Biochemist: The target is dUTP diphosphatase from Thomasclavelia: MNKFKEQFEHIRKQQYDLDKHILNGVEYPADKIRIALFVELGELMNELPTYFKYWKKTSADNKEKALEEYVDCLHFAVSLLNYNDAKIDFTYNDCISDNEPYIRNKIFNELSNVISFSGHCMSIEYLFKLGHRFGFTWDEIYHTYLDKNKINHERQDRGY

The starting minibinder is: MSEFQEDFDRLEEFLRLIRRNFPDDEDEETRQAIDNILDGIDELKNNDDIDDDEIIEAGFLLFVAAASFLRDYRDDLRDDFRRRR

Folding the sequences together gives this model.
């Protein structure tokens, strides 16, 4: 069994259970979740200003916060994937992007595609390409997702 | 076909979809901001004298601006979605 496939299916199940618990019988609000994904993509970009030439404002990348925002993007992207019952047939390491000239052009294309294909497997593919461009490993992504999911469950257990 | 043209078309399509789903008059500032961003994207697509680096930088800025205006909407959803109880 491929370790990535087990870990990604674990994420899908965790996300499904969390979404079901939060919705509590309410119809899944797909358009609202797509908006949330779009906003999180913007927050991810805000943590990595050196990729976007914010030279008029002195800024430095915050890789730790960027990983947190990236995982929030993954949270909503997987939520939409589950809603559509879509499948992926690739791994994180299959999605390594070119590190050629004009990397910002490719990042903009990939951001646009994450949102344009939201709910379909291609959205995950482009999000994984972005993860490689920003230097995140799958282990970092997976364990950060689990940590954030554990915190959410602990808040629910305490009544918040 | 230009990669930038398709990227801006996709962003416009998404923003127009959001525009249709916004509630009534109580979100007028957000609707106006989305319309202004759509106008900005259209101006970029029609500017033949701007180089590719400037187009993509402006594209990133418009993307982030749109996301910022929608942040309160995401925050309300995130609170409902994550912490219903």

Structural biologist: All structures and binding changes here are computed predictions, unconfirmed by experiment.

Biochemist: What does L11R/E57Y/A67P do to the binder?

Structural biologist: L11 in helix 1 and A67 in helix 3 both rest against target F38, while E57 grazes target W55. Predicted binding is greatly reduced, and no reliable pose emerges. A charge in a hydrophobic patch and a proline within a helix are both plausible causes.

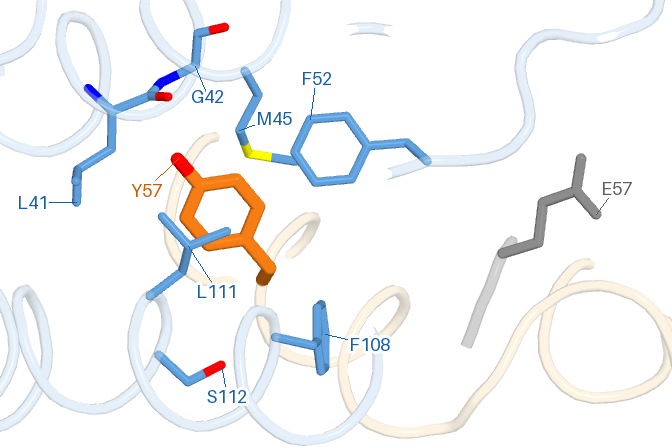
E57Y overlaid on the earlier pose near target M45, F52 and F108, with the old side chain gray, the new orange and target residues blue. These views use one predicted model apiece and draw its polar contacts as dashes; the text goes by what most predictions agree on, which may be fewer bonds.

Biochemist: And I18L/L61I/R78E?

Structural biologist: I18 contacts target I35, L61 has no steady partner, and R78 forms a salt bridge with target E40. This variant is a far poorer predicted binder and cannot be placed confidently. The charge reversal may turn attraction into repulsion, though it isn't tested alone.

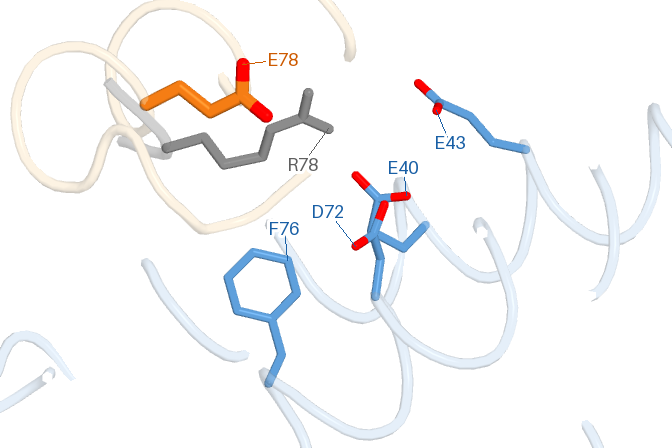
R78E beside target E40, E43 and D72.

Biochemist: What about R84Q alone?

Structural biologist: R84, at the end of helix 3, lies against target I22. Predicted binding is essentially unchanged, so the mutation isn't kept. The glutamine only brushes target K148 and N149, suggesting that the original contact contributes little.

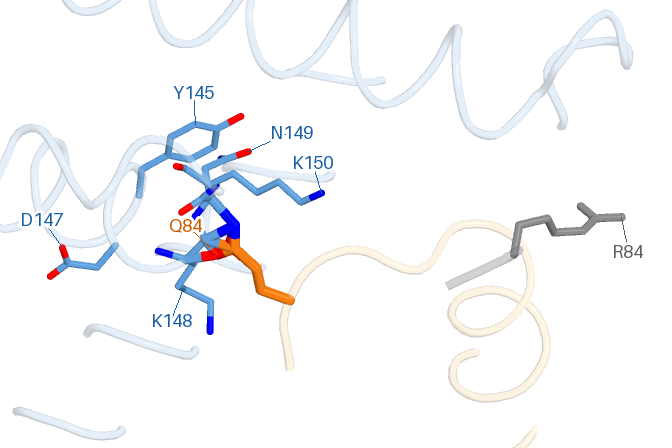
R84Q near target K148 and N149, with the old binder overlaid on the new pose.

Biochemist: And R82A, nearby?

Structural biologist: R82 sits close to another positive charge, target R155. Predicted binding stays about level, and the starting design remains the parent. Alanine skims target Q156, G159 and Y160, and binder R71 gains contact with target V39. Any repulsion removed was apparently minor.

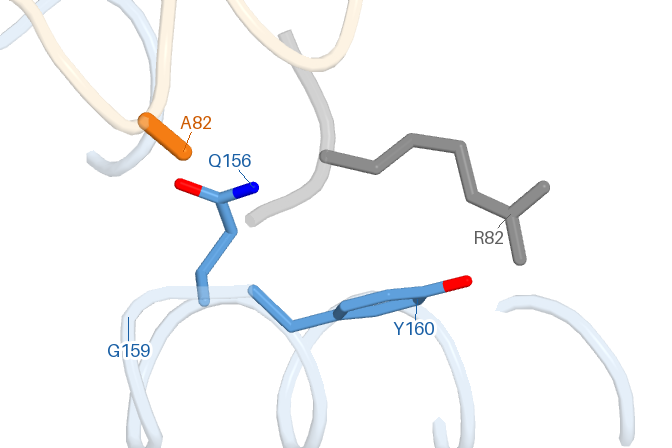
R82A with target Q156, G159 and Y160, the old binder superimposed on the new pose.

Biochemist: What happens with R83L?

Structural biologist: R83 has no consistent contact with the target. The mutation is predicted to strengthen binding, making this the new parent. Leucine settles against target H75 and N152, and binder R71 again reaches target V39. A compact hydrophobic side chain probably fits this surface better than a flexible, charged one.

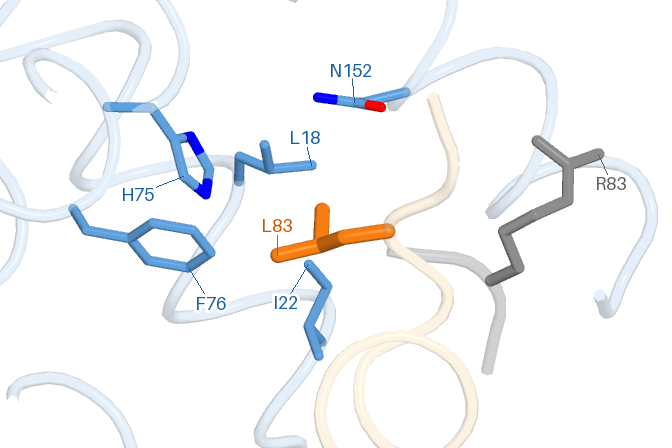
R83L near target H75, F76 and N152, with the old binder overlaid on the new pose.

Biochemist: How does F4I/L70I/R71K/R84K compare with that parent?

Structural biologist: F4 touches target N105, L70 target I35 and F38, R71 target V39 and E43, and R84 now target R155. The modelled interface deteriorates sharply. I4 loses contact and I70 shifts to target F38 and V39, although K71 and K84 form salt bridges with target E43 and E69, respectively. Binder D53 also loses its bridge to target R104. Isoleucine branches close to the backbone, so these conservative-looking swaps may spoil the fit.

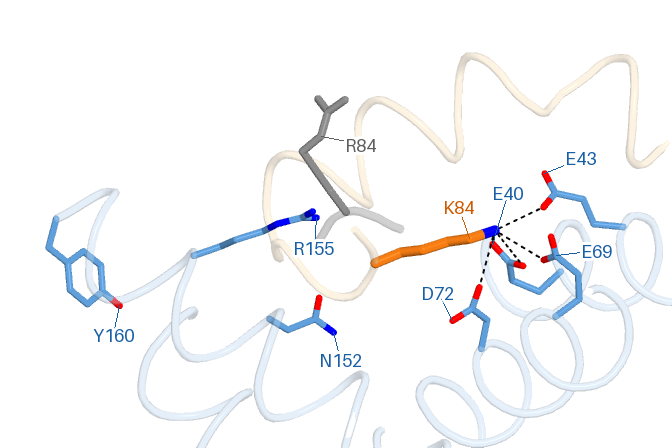
R84K with target E69, N152 and R155.

Biochemist: What about F4Y/F60W/L70A/R82Q?

Structural biologist: F60 nestles among target M45, F52, R104, I107, F108 and L111. F4 and L70 have the partners just described, and R82 meets target Y160. By the model, this variant is much less likely to bind, and it has no dependable pose. Tryptophan could overfill its pocket while alanine leaves a gap beside target F38.

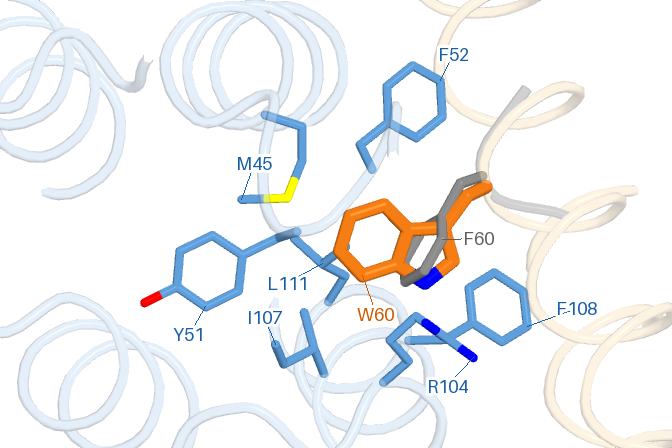
F60W among target M45, F52, I107 and F108.

Biochemist: And F14L/L61F/D79K/R84S?

Structural biologist: F14 covers target R34, F38 and I115, and R84 leans on target R155. L61 and D79 just reach target W55 and Y160, respectively. Predicted binding falls steeply. L14 loses target R34, F61 and K79 find no steady partners, and S84 only grazes target N152 and R155. Reduced packing may contribute, but these modest changes don't fully explain so large a drop.

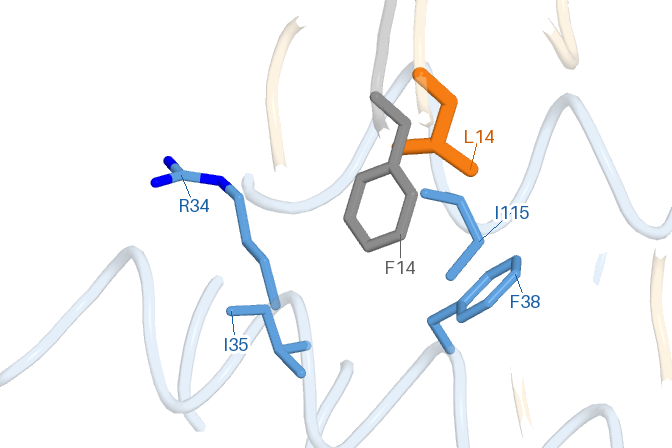
F14L beside target R34, I35, F38 and I115.

Biochemist: What does F60Y/Y73A/L77P/D79A do?

Structural biologist: F60 occupies its pocket, Y73 contacts target K32 and I35, L77 also meets target K32, and D79 is peripheral. Together the mutations are predicted to weaken binding severely. Y60 shifts to a patch of target M45, F52 and K53, while the other new residues make no lasting contact. Binder R74 loses its salt bridges to target E40 and E43. Proline may distort helix 3, and tyrosine's hydroxyl may suit the oily pocket poorly.

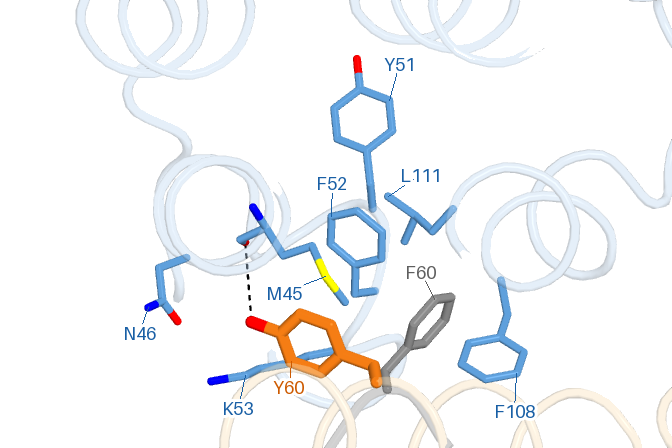
F60Y with target M45, F52, K53 and F108.

Biochemist: What about I56E by itself?

Structural biologist: I56 rests on target N105 and F108. Predicted binding is reduced, so the R83L design stays the parent. Glutamate makes only glancing contact with target K106, I107 and F108, and binder F4 and F60 lose target N105 and R104, respectively. In this setting, the carboxylate seems to give up packing without finding polar partners in return.

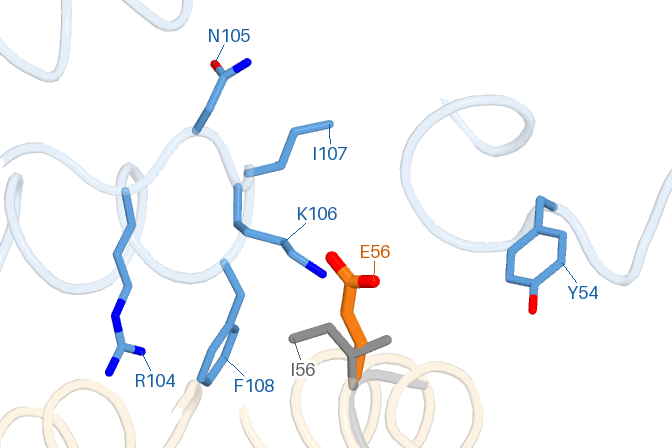
I56E near target N105, K106, I107 and F108.

Biochemist: And F8A/R71Q/F81W/R85Q?

Structural biologist: F8 contacts target F108, R71 pairs with target E43, F81 touches target I22, and R85 lies near the like-charged target K65. The result is a poorer predicted binder. W81 spreads across target D19, I22, L23, Y28, P29 and I33, but A8 scarcely reaches its partner, Q71 trades the salt bridge for a hydrogen bond, and Q85 makes only faint contacts. The losses presumably outweigh tryptophan's wider footprint.

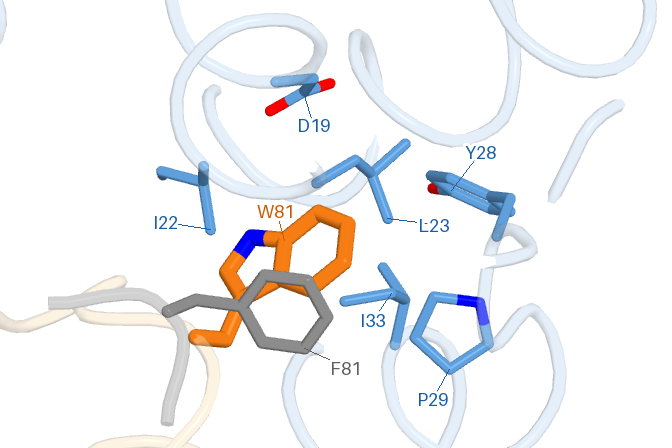
F81W with target D19, I22, L23, Y28, P29 and I33.

Biochemist: How does F60I/Y73F/R85Y fare?

Structural biologist: F60 is in the pocket around target F52 and F108, Y73 on target K32 and I35, and R85 near target K65. The modelled interface improves, and all three mutations carry forward. I60 contacts target F52, I107 and F108, F73 keeps its partners, and Y85 brushes target N152, R158 and Y160. Binder L11, L61 and F63 gain target F108, F52 and I115, respectively. A smaller residue at 60 may let the helices settle closer, though removing the charge at 85 could also help.

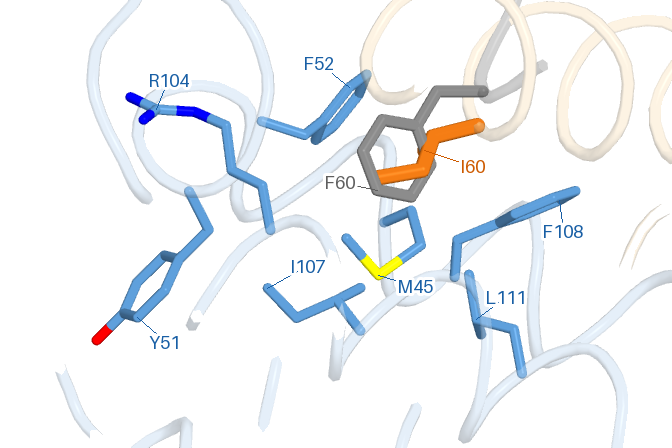
F60I among target F52, I107, F108 and L111.

Biochemist: From there, what about L11F/F14L/F73Q?

Structural biologist: L11 touches target F38 and F108, F14 target R34, F38 and I115, and F73 target K32 and I35. The model makes this variant less likely to bind. F11 keeps the same partners, but L14 retains only target I115, Q73 disengages, and binder R10 loses its hydrogen bond to target N113. Both variants containing F14L fare worse, hinting that the ring matters, although neither isolates it.

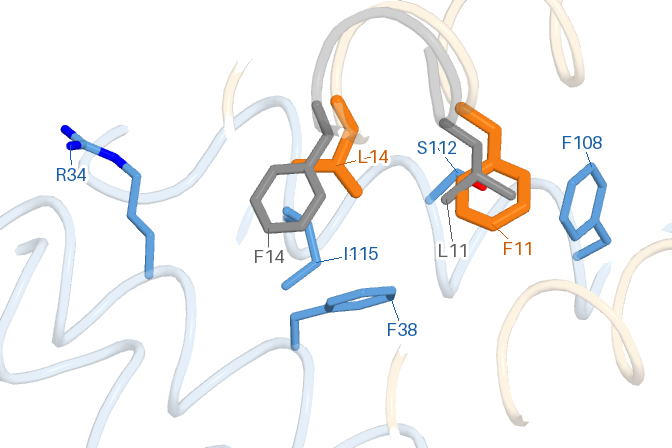
L11F and F14L beside target R34, F38, F108 and I115.

Biochemist: And R10K/I56E/R84H?

Structural biologist: R10 hydrogen-bonds to target N113 and touches target S116. I56 now lies against target R104 and N105, and R84 skims target I22, R155 and Y160. Predicted binding is improved, giving a new parent. K10 preserves arginine's contacts, while H84 rests on target R155 and Y160 and hydrogen-bonds through its backbone to target N152. E56 hydrogen-bonds to the backbone of target I107 and F108.

Biochemist: Why would I56E behave differently here?

Structural biologist: Those target residues lie at the start of a helix, where free backbone NH groups can welcome a carboxylate. The earlier F60I might make room for that geometry, but the accompanying mutations could also account for the gain.

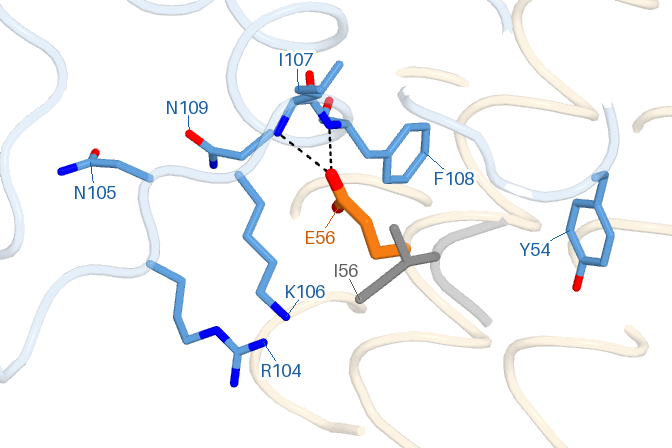
I56E with target N105, K106, I107, F108 and N109.

Biochemist: What does E57Q/I60K/L77Q/H84F do?

Structural biologist: E57 contacts target F52 and Y54, I60 fills its pocket, L77 meets target K32, and H84 has the contacts just described. These mutations are predicted to weaken binding. Q57 and K60 hydrogen-bond to the backbone of target F52 and Y51, respectively, but K60 loses target L111, Q77 and binder F73 lose their packing, and F84 merely grazes target I22. The new bonds probably cannot repay the lost packing and the cost of burying lysine.

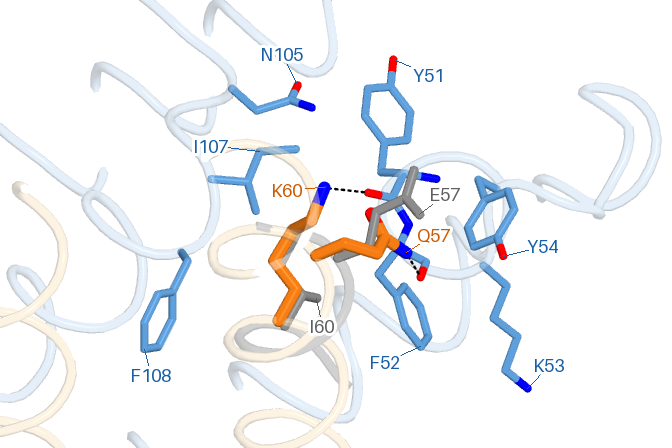
I60K and E57Q near target Y51, F52, Y54 and F108.

Biochemist: How about L17F/I18Y/L61E/V64I?

Structural biologist: L17 hardly reaches target R34, I18 touches target I35, L61 target W55, and V64 target M45 and F52. This is a better predicted binder and becomes the parent. F17 spans target D31, R34 and I35, E61 forms a salt bridge with target K53, and Y18 and I64 keep their predecessors' partners. Fuller packing and a complementary charge at the rim probably help, though their shares can't be separated.

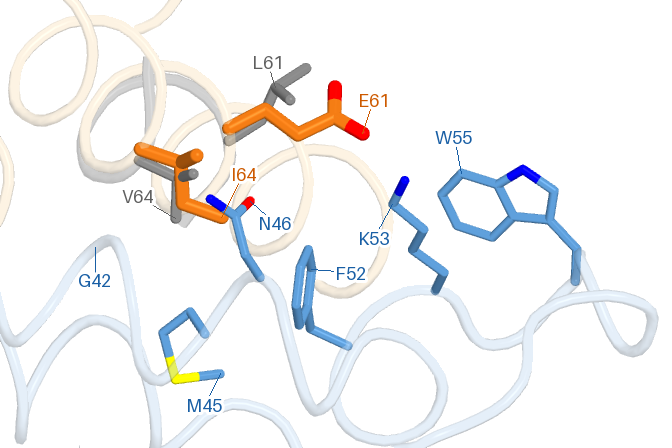
V64I and L61E with target M45, F52, K53 and W55.

Biochemist: And F8L/L11R/E56F?

Structural biologist: F8 and L11 both contact target F108, with L11 also on target F38. E56 hydrogen-bonds to target N105 and the backbone of target K106, I107 and F108. Predicted binding drops drastically, leaving no trustworthy pose. Phenylalanine cannot make those bonds, and L11R again puts a charge among aromatic rings, so either could be responsible.

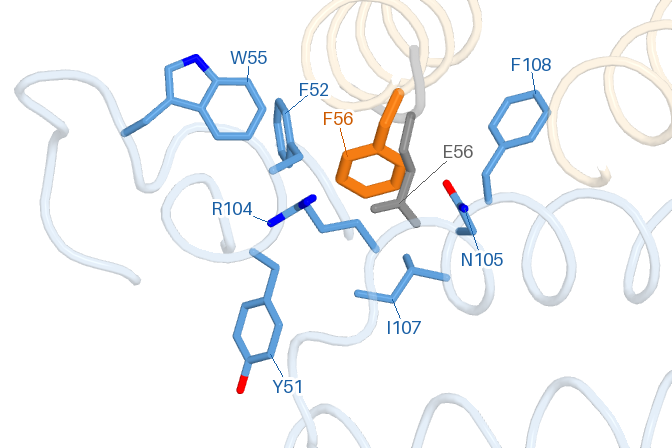
E56F near target R104, N105, I107 and F108.

Biochemist: Which design comes out best overall?

Structural biologist: The one carrying R10K/L17F/I18Y/I56E/F60I/L61E/V64I/Y73F/R83L/R84H/R85Y, a far better predicted binder than the start: MSEFQEDFDKLEEFLRFYRRNFPDDEDEETRQAIDNILDGIDELKNNDDIDDDEIEEAGIELFIAAASFLRDFRDDLRDDFRLHY

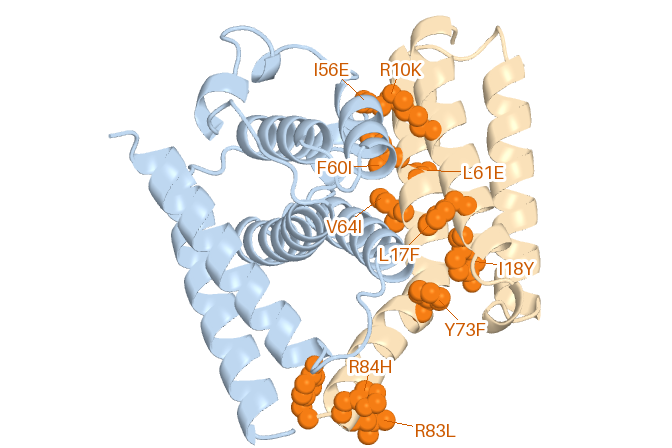
The whole final complex, with the target pale blue, the binder pale orange and side chains that differ from the start as orange spheres.

Biochemist: So what does this target want from a binder?

Structural biologist: The predictions favor a hydrophobic face on helices 1 and 3. Binder F8, L11, F14, F63 and L70 cover the surface around target I35, F38 and F108, with isoleucines at 60 and 64 against target F52. Aromatic residues at 17, 18 and 73 extend that face around target I35. Leucine at 83 is the only gain traced to a single mutation.

Around this core, they favor matched polar partners: binder arginines at 71, 74 and 78 for target E40 and E43, acids at 53 and 61 for target R104 and K53, and hydrogen bonds from binder D7 and K10 to target N109, S112 and N113. Glutamate at 56 appears useful when it can reach the target's backbone.

They argue against prolines in helix 3, positive charges at 11 or 60, larger rings at 60, shrinking the aromatics at 8, 14 or 73, and reversing the charge at 78. Each of those warnings is inferred from variants with several mutations.